The starting design is a nanobody modelled against a sigma factor from Reyranella, where it sits on a largely helical surface.

Target sequence: MTISSIALPAAPTPALCRQWYERHDISAAVGLARRHRQLVVDIAASYAANGRPCSDLIAEGQVGLMRAICRFDPDGGFCFEVCAALHVHAAIFDRVRGRAG

Starting design: QVQLVESGGGLVQAGDSLRVSCAGSGFFAYALETGWFRQAPGKEREFVASISFFGNTDYADSVRGRFTISRDNAESMMYLQMNSLKPEDTAVYYCAAPGPLLIGGRRPEDYAYWGQGTQVTVSS

Modelled complex:
Amino acid sequence: MTISSIALPAAPTPALCRQWYERHDISAAVGLARRHRQLVVDIAASYAANGRPCSDLIAEGQVGLMRAICRFDPDGGFCFEVCAALHVHAAIFDRVRGRAG
Amino acid sequence: QVQLVESGGGLVQAGDSLRVSCAGSGFFAYALETGWFRQAPGKEREFVASISFFGNTDYADSVRGRFTISRDNAESMMYLQMNSLKPEDTAVYYCAAPGPLLIGGRRPEDYAYWGQGTQVTVSS
């Protein structure tokens, strides 16, 4: 049994977003970044010819994720994951067109 | 994908201050965590300090209270302000970044990108 399986769950994503947006709670922002790492990998995979994204695509998706965390408005009508996906796609798309390389 | 260049090293006297800088390219400005390491002659590379994208810091006990790490994400820069320098701080100082989505921490093996280093020499 791992110690991590006993710990209380981290706050739900909307709560982390509120904590970051309203209070600039740095641990909430770190939590959002860590929680959504797989989102970046999954989106980057959709741009890879063989479905296996290289580190450059993942790095560009990371740029998108950080932008989303910094810019997300929890009152803007979309959940965080939608906003994050849009930013990640945009960042990777710009790289694919040769803008970030 | 990431190139790191340290600058600002030099020869100083014990008790002096010195600031070293790291300029990074690529995703460096968006890395989850970046860090400073140092290597004295004949010793292994050791952790000095780290800082997250959002500003969380960590310091080796030997430098806590004397050194301050900072990061300017807009300029893709990381800094280490070193105060109250001692001869045992003499080392080559390296900036480092992990691979994408990785958390750096205190272990050198968790970092994928390294600068060439800048020499800091503290005489007594």

Residues are numbered sequentially along each chain, not by an antibody scheme. All structures and binding effects here are computed, and none has been measured.

In CDR1, the binder's Phe27 rests on the target's Ala59, Tyr30 on Val63 and Met66, and Leu32 on Met66. In CDR2, Phe53 meets the target's Met66 and Cys70, Phe54 occupies a patch around Trp20, and Asn56 touches Ile26. In CDR3, Pro100 lies against the target's Ile58 and Ala59, Leu101 among Arg37, Val40, Ile58 and Gln62, and Ile103 against Arg34. The backbones of Tyr30 and Leu101 hydrogen-bond to the target's Gln62.

Each new design is built from, and compared with, the best so far, called the incumbent.

## Design 1: Phe53Leu and Phe54Asn

The Phe53Leu, Phe54Asn design is predicted to be affinity-reducing. In the incumbent, these CDR2 rings cover the target's Trp20, Ile26, Ala29, Val30, Met66, Ile69 and Cys70. The new design cannot be placed reliably. Smaller side chains, one of them polar, probably cover this greasy surface poorly, though the pair's effects cannot be separated here.

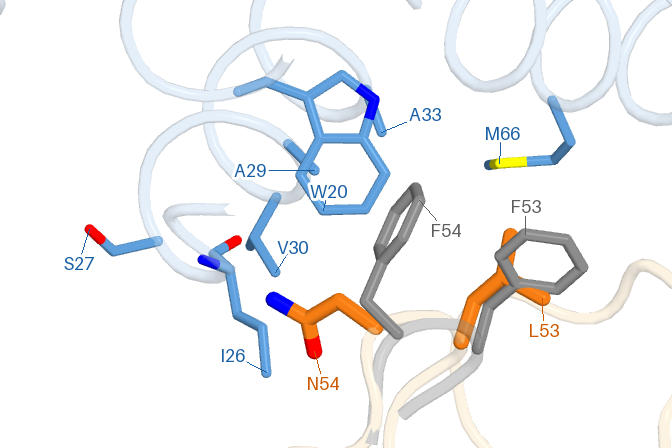
Phe53Leu and Phe54Asn laid onto the earlier pose near target Trp20, Ile26 and Met66, with old side chains gray, new ones orange and target residues blue. Throughout, dashed lines are the polar contacts of just the one model drawn; the text follows the consensus of the predictions, so the two can differ.

## Design 2: Tyr30Glu

The Tyr30Glu design, set against the incumbent, is a weaker binder in the model. The CDR1 tyrosine lies across the target's Val63 and Met66, while glutamate yields no trustworthy pose. A charged carboxylate is plausibly a poor partner for those nonpolar residues.

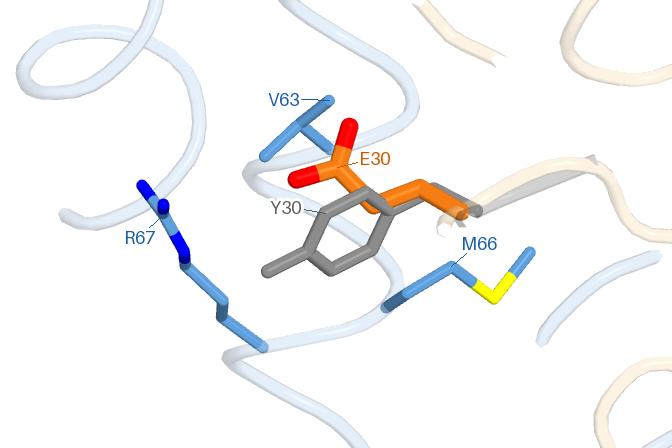
Tyr30Glu laid onto the earlier pose beside target Val63, Met66 and Arg67.

## Design 3: Pro100Ile

Against the incumbent, Pro100Ile is predicted to leave the nanobody a poorer binder. Proline touches the target's Ile58 and Ala59, and with isoleucine the binding mode becomes uncertain. Both are nonpolar, so the loss may reflect proline's compact shape or its ability to stiffen CDR3.

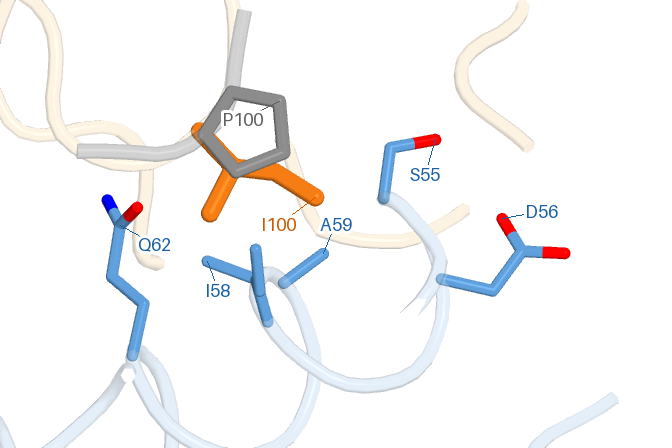
Pro100Ile laid onto the earlier pose near target Ile58, Ala59 and Gln62.

## Design 4: Ile103Asp

Ile103Asp is expected to leave the nanobody binding far more tightly. Isoleucine at this CDR3 position only leans against the target's Arg34, whereas aspartate forms salt bridges with Arg34 and Arg37. Giving these positive side chains a negative partner is the likely source of the gain. This design becomes the incumbent, and Asp103 is carried forward.

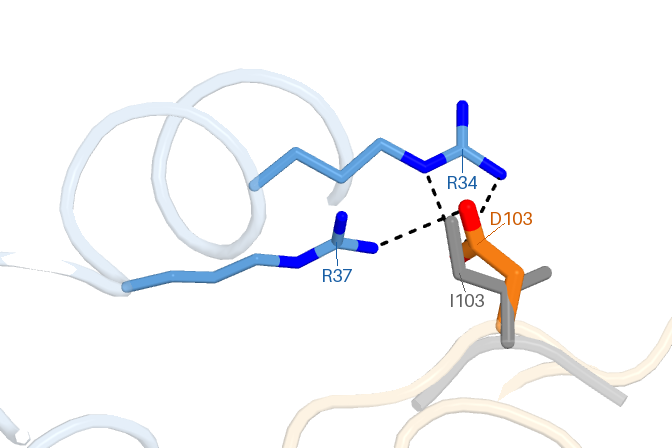
Ile103Asp with target Arg34 and Arg37.

## Design 5: Phe54Pro and Gly55Ser

With Phe54Pro and Gly55Ser, predicted binding deteriorates sharply versus the incumbent. Phe54 nestles among the target's Trp20, Ala29, Val30, Met66 and Ile69, while Gly55 grazes Ile26. After the substitutions, no dependable pose emerges. Proline lacks the ring's reach, and either change could distort the CDR2 turn.

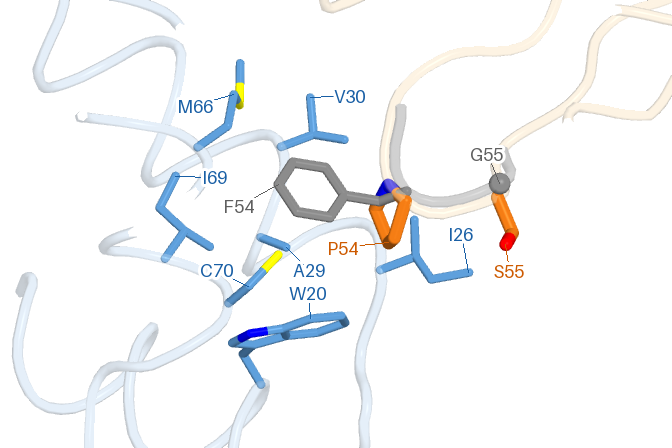
Phe54Pro and Gly55Ser laid onto the earlier pose near target Trp20, Ile26, Val30 and Met66.

## Design 6: Leu101Trp

Leu101Trp is classed by the prediction as strongly affinity-reducing. In the incumbent, this CDR3 leucine fits against the target's Val40, Ile58 and Gln62, and its backbone hydrogen-bonds to Arg37 and Gln62. The tryptophan design has no convincing placement, perhaps because the indole is too bulky for the space.

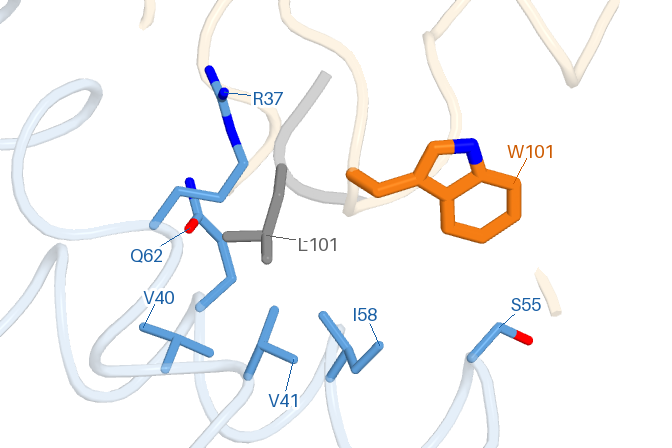
Leu101Trp among target Arg37, Val40, Ile58 and Gln62.

## Design 7: Phe53Leu and Asn56Lys

The Phe53Leu, Asn56Lys design is modelled as a much weaker binder than the incumbent. Phe53 rests on the target's Met66 and Cys70, and Asn56 brushes Ile26 and Val30. The new pose is too uncertain to interpret. Losing the ring could be responsible, as could adding a charge beside nonpolar residues.

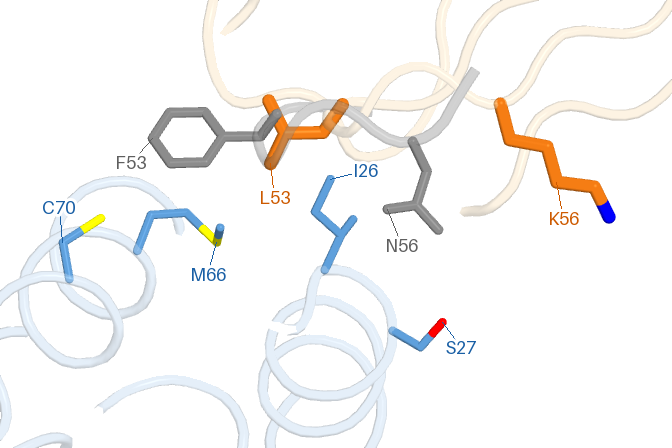
Phe53Leu and Asn56Lys near target Ile26, Met66 and Cys70.

## Design 8: Tyr30Gly and Ser52Lys

Together, Tyr30Gly and Ser52Lys are predicted to make a far poorer binder than the incumbent. Glycine removes the side chain covering the target's Val63 and Met66, while lysine replaces a small CDR2 serine that just reaches the target's Val30. The complex is no longer well defined. Lost packing and crowding are both possible causes.

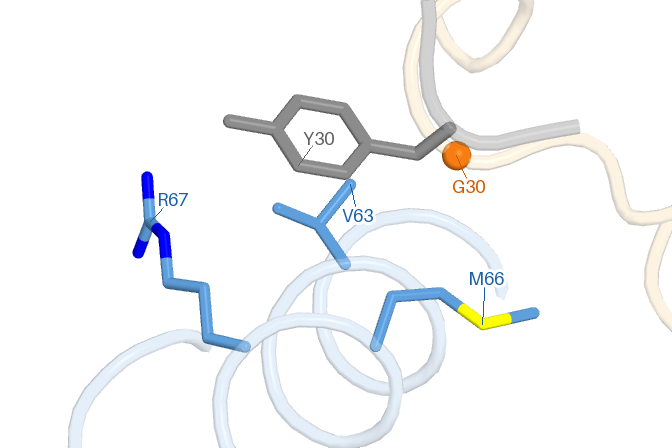
Tyr30Gly beside target Val63, Met66 and Arg67.

## Design 9: Leu101Gly

Leu101Gly is expected to leave the nanobody binding much less tightly. Glycine keeps the backbone hydrogen bond to the target's Arg37, but loses the one to Gln62 and all of leucine's packing against Val40, Ile58 and Gln62. The binder's Leu32 gains contact with the target's Ala33, apparently too little to compensate. Together with the tryptophan result, this suggests a site suited to a medium-sized side chain.

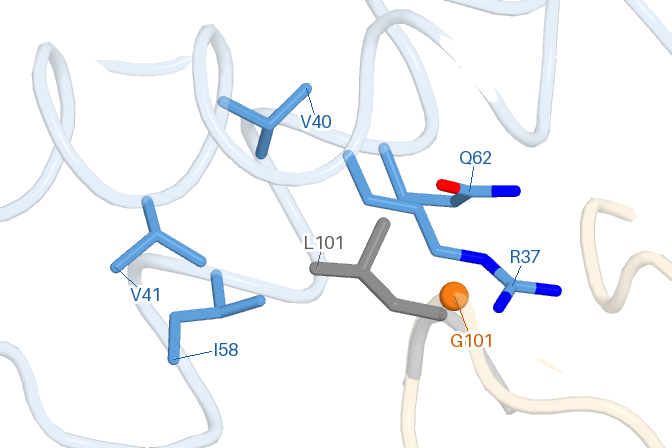
Leu101Gly among target Arg37, Val40, Ile58 and Gln62.

## Design 10: Phe53Leu

With Phe53Leu alone, computed binding falls steeply versus the incumbent. The contact with the target's Met66 and Cys70 gives way to an unresolved binding mode. Aromatic rings often pair well with sulfur-containing side chains, and leucine may be unable to copy that flat contact. This substitution could by itself explain designs 1 and 7, although it does not show that its partners there are harmless.

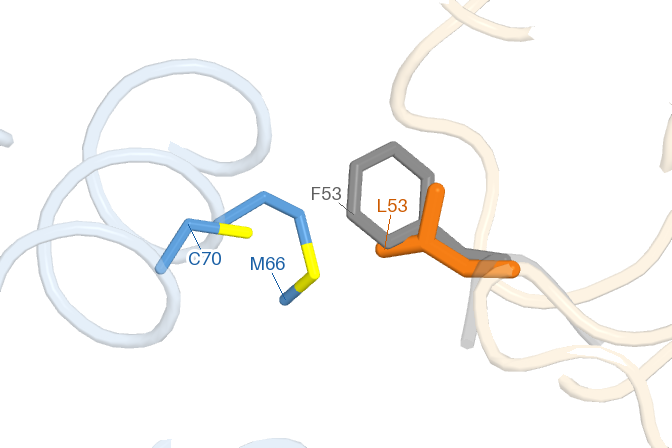
Phe53Leu beside target Met66 and Cys70.

## Design 11: Phe53Asn and Pro100Ile

The Phe53Asn, Pro100Ile design is predicted to be strongly affinity-reducing. It removes both the ring on the target's Met66 and Cys70 and the proline against the target's Ser55, Ile58 and Ala59, and no reliable pose remains. Each position has already proved sensitive on its own, so both changes may contribute.

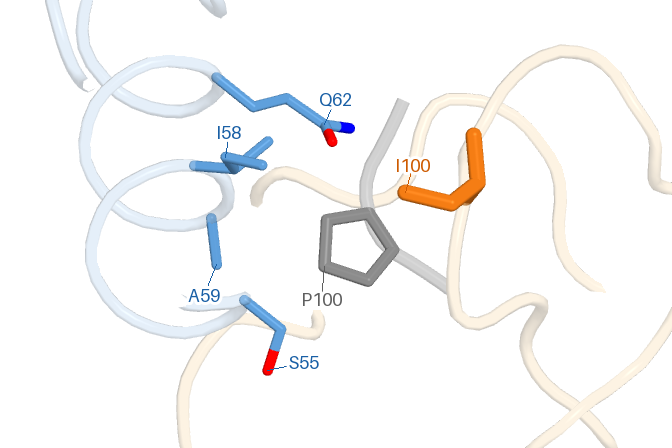
Pro100Ile laid onto the earlier pose near target Ser55, Ile58 and Ala59.

## Design 12: Ser52Gly and Phe54Leu

Set against the incumbent, the Ser52Gly, Phe54Leu design is a weaker binder by prediction. Glycine loses serine's faint contact with the target's Val30. Leucine still touches the target's Trp20 and Ala29 and also meets Ile26, but no longer reaches Val30, Met66 or Ile69. It seems to fill only part of the patch, though a looser backbone at Gly52 may also matter.

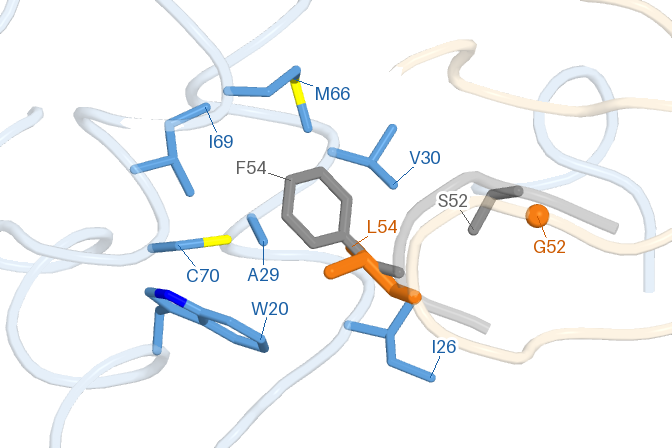
Ser52Gly and Phe54Leu near target Trp20, Ile26, Ala29 and Met66.

## Design 13: Tyr30Gln

Against the incumbent, Tyr30Gln is predicted to give a poorer binder. Glutamine preserves the backbone hydrogen bond to the target's Gln62 and the contact with Val63, but lets go of Met66. Elsewhere, the binder's Leu32 meets the target's Ala33, and the Pro100 backbone hydrogen-bonds to Gln62. These additions seem not to repay the loss of tyrosine's broader coverage.

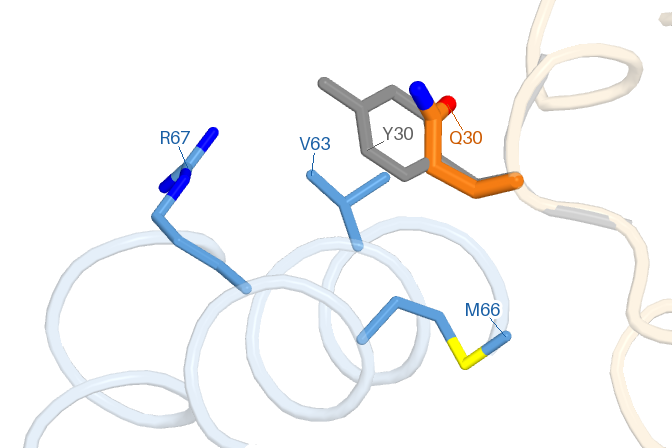
Tyr30Gln beside target Val63, Met66 and Arg67.

## Design 14: Leu101Asp

In the model, Leu101Asp leaves the nanobody binding less tightly. Aspartate retains only the backbone hydrogen bond to the target's Arg37, giving up Val40, Ile58 and Gln62. The binder's Tyr30 also loses its hydrogen bond to Gln62, although Phe27 now touches that residue and Leu32 reaches the target's Val30 and Ala33.

Unlike Asp103, this aspartate forms no salt bridge despite the nearby arginine, and the site appears to prefer nonpolar packing. The contacts do not clearly explain why it costs less than glycine.

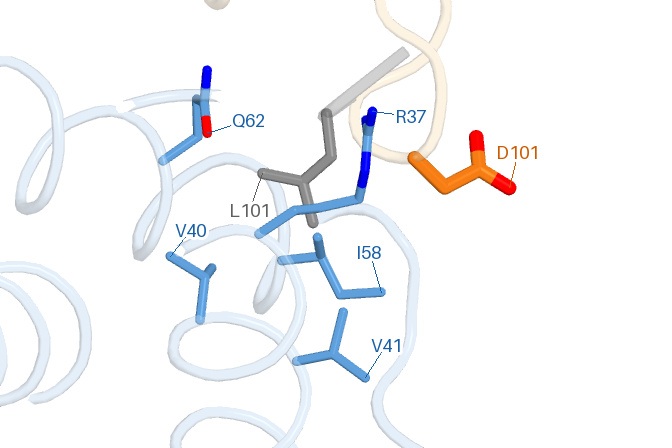
Leu101Asp among target Arg37, Val40, Ile58 and Gln62.

## Design 15: Asn56Asp and Thr57Tyr

With Asn56Asp and Thr57Tyr, predicted binding improves over the incumbent. In CDR2, Asn56 only skims the target's Ile26 and Val30, whereas aspartate settles against Ile6 and Ile26. Thr57 has no consistent target contact, while tyrosine lightly touches the target's Met1, Thr2 and Ile3.

The pair seems to extend the interface toward the target's N-terminus. No salt bridge accounts for the aspartate, and this comparison cannot credit either substitution alone. Both are carried forward in the new incumbent.

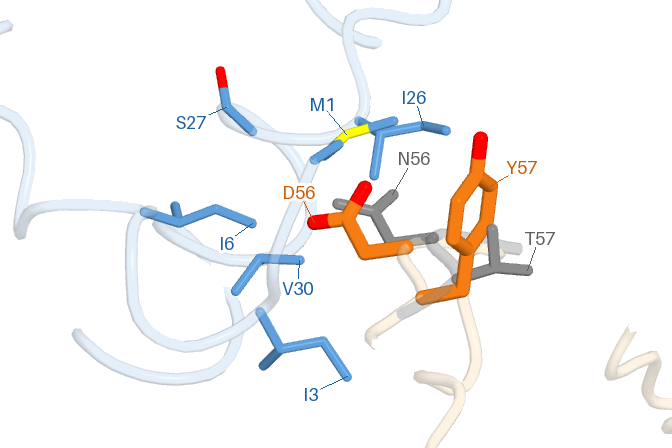
Asn56Asp and Thr57Tyr near target Met1, Ile3, Ile6 and Ile26.

## Design 16: Tyr30Phe

Tyr30Phe is computed to be strongly affinity-reducing. Tyrosine contacts the target's Val63 and Met66 and bonds to Gln62 through its backbone, yet removing just its hydroxyl leaves no credible pose. The contacts do not explain this, since none is a hydrogen bond from that hydroxyl. An aromatic ring alone appears insufficient.

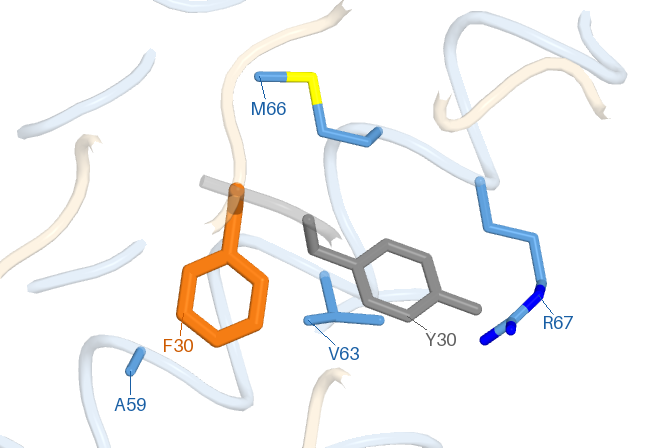
Tyr30Phe near target Ala59, Val63, Met66 and Arg67.

## Design 17: Tyr57Leu

The Tyr57Leu design is predicted to be a weaker binder than the incumbent. Leucine does not maintain tyrosine's light contact with the target's Met1, Thr2 and Ile3. The binder's framework residue Gln1 also loses a backbone hydrogen bond to the target's Asp56, while Asp103 gains packing against the target's Arg34. Tyrosine's longer reach may be useful, which would fit its contributing to design 15.

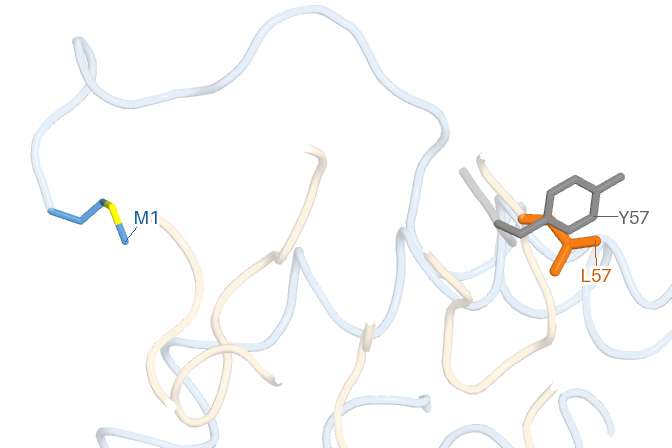
Tyr57Leu near target Met1.

## Design 18: Tyr30Trp

Against the incumbent, Tyr30Trp is expected to make a far poorer binder. Tyrosine's fit on the target's Val63 and Met66 is replaced by an uncertain placement. The larger ring may crowd the site, but size cannot be the whole explanation, because every smaller replacement tried also loses ground.

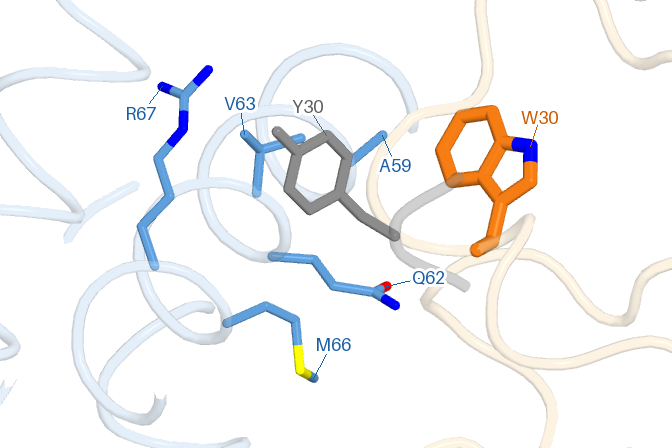
Tyr30Trp laid onto the earlier pose near target Gln62, Val63 and Met66.

## The resulting design

The best overall is design 15, which carries Ile103Asp, Asn56Asp and Thr57Tyr. It is predicted to bind far better than the starting design, and its interface is modelled with moderate confidence.

Final design: QVQLVESGGGLVQAGDSLRVSCAGSGFFAYALETGWFRQAPGKEREFVASISFFGDYDYADSVRGRFTISRDNAESMMYLQMNSLKPEDTAVYYCAAPGPLLDGGRRPEDYAYWGQGTQVTVSS

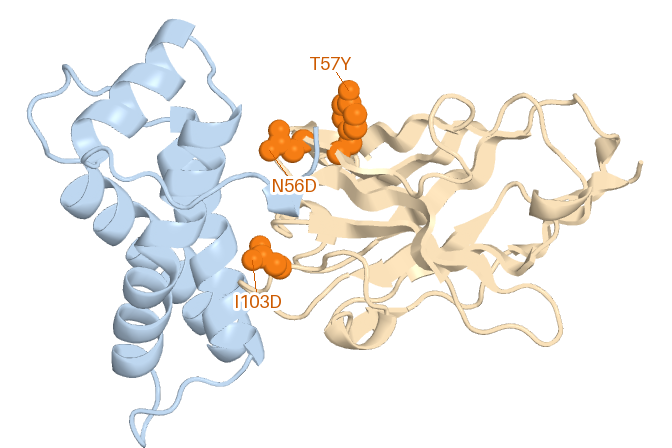
The whole final complex, with the target pale blue, the binder pale orange and side chains that differ from the start as orange spheres.

## What this target wants

The predictions favor a binder that covers the target's nonpolar helical surface and answers its arginines with a negative charge. The largest gain comes from aspartate at binder position 103, paired with the target's Arg34 and Arg37.

For packing, they favor the binder's Phe53 on Met66 and Cys70, and Phe54 across the patch from Trp20 to Ile69, although position 54 is never varied alone. They also favor tyrosine specifically at position 30, on the target's Val63 and Met66, compact proline at 100, and medium-sized, nonpolar leucine at 101. The backbones of Tyr30 and Leu101 keep their hydrogen bonds to the target's Gln62.

At the edge, the binder's Asp56 and Tyr57 are favored as a pair, with its Glu33, Ser52 and Asp58 also touching the target's N-terminal residues in the final model.

The predictions argue against shrinking the CDR2 rings, putting charge at binder positions 30 or 101, and emptying or overfilling the Leu101 site. Even conservative substitutions deserve caution, since Tyr30Phe and Phe53Leu each bring a large predicted loss.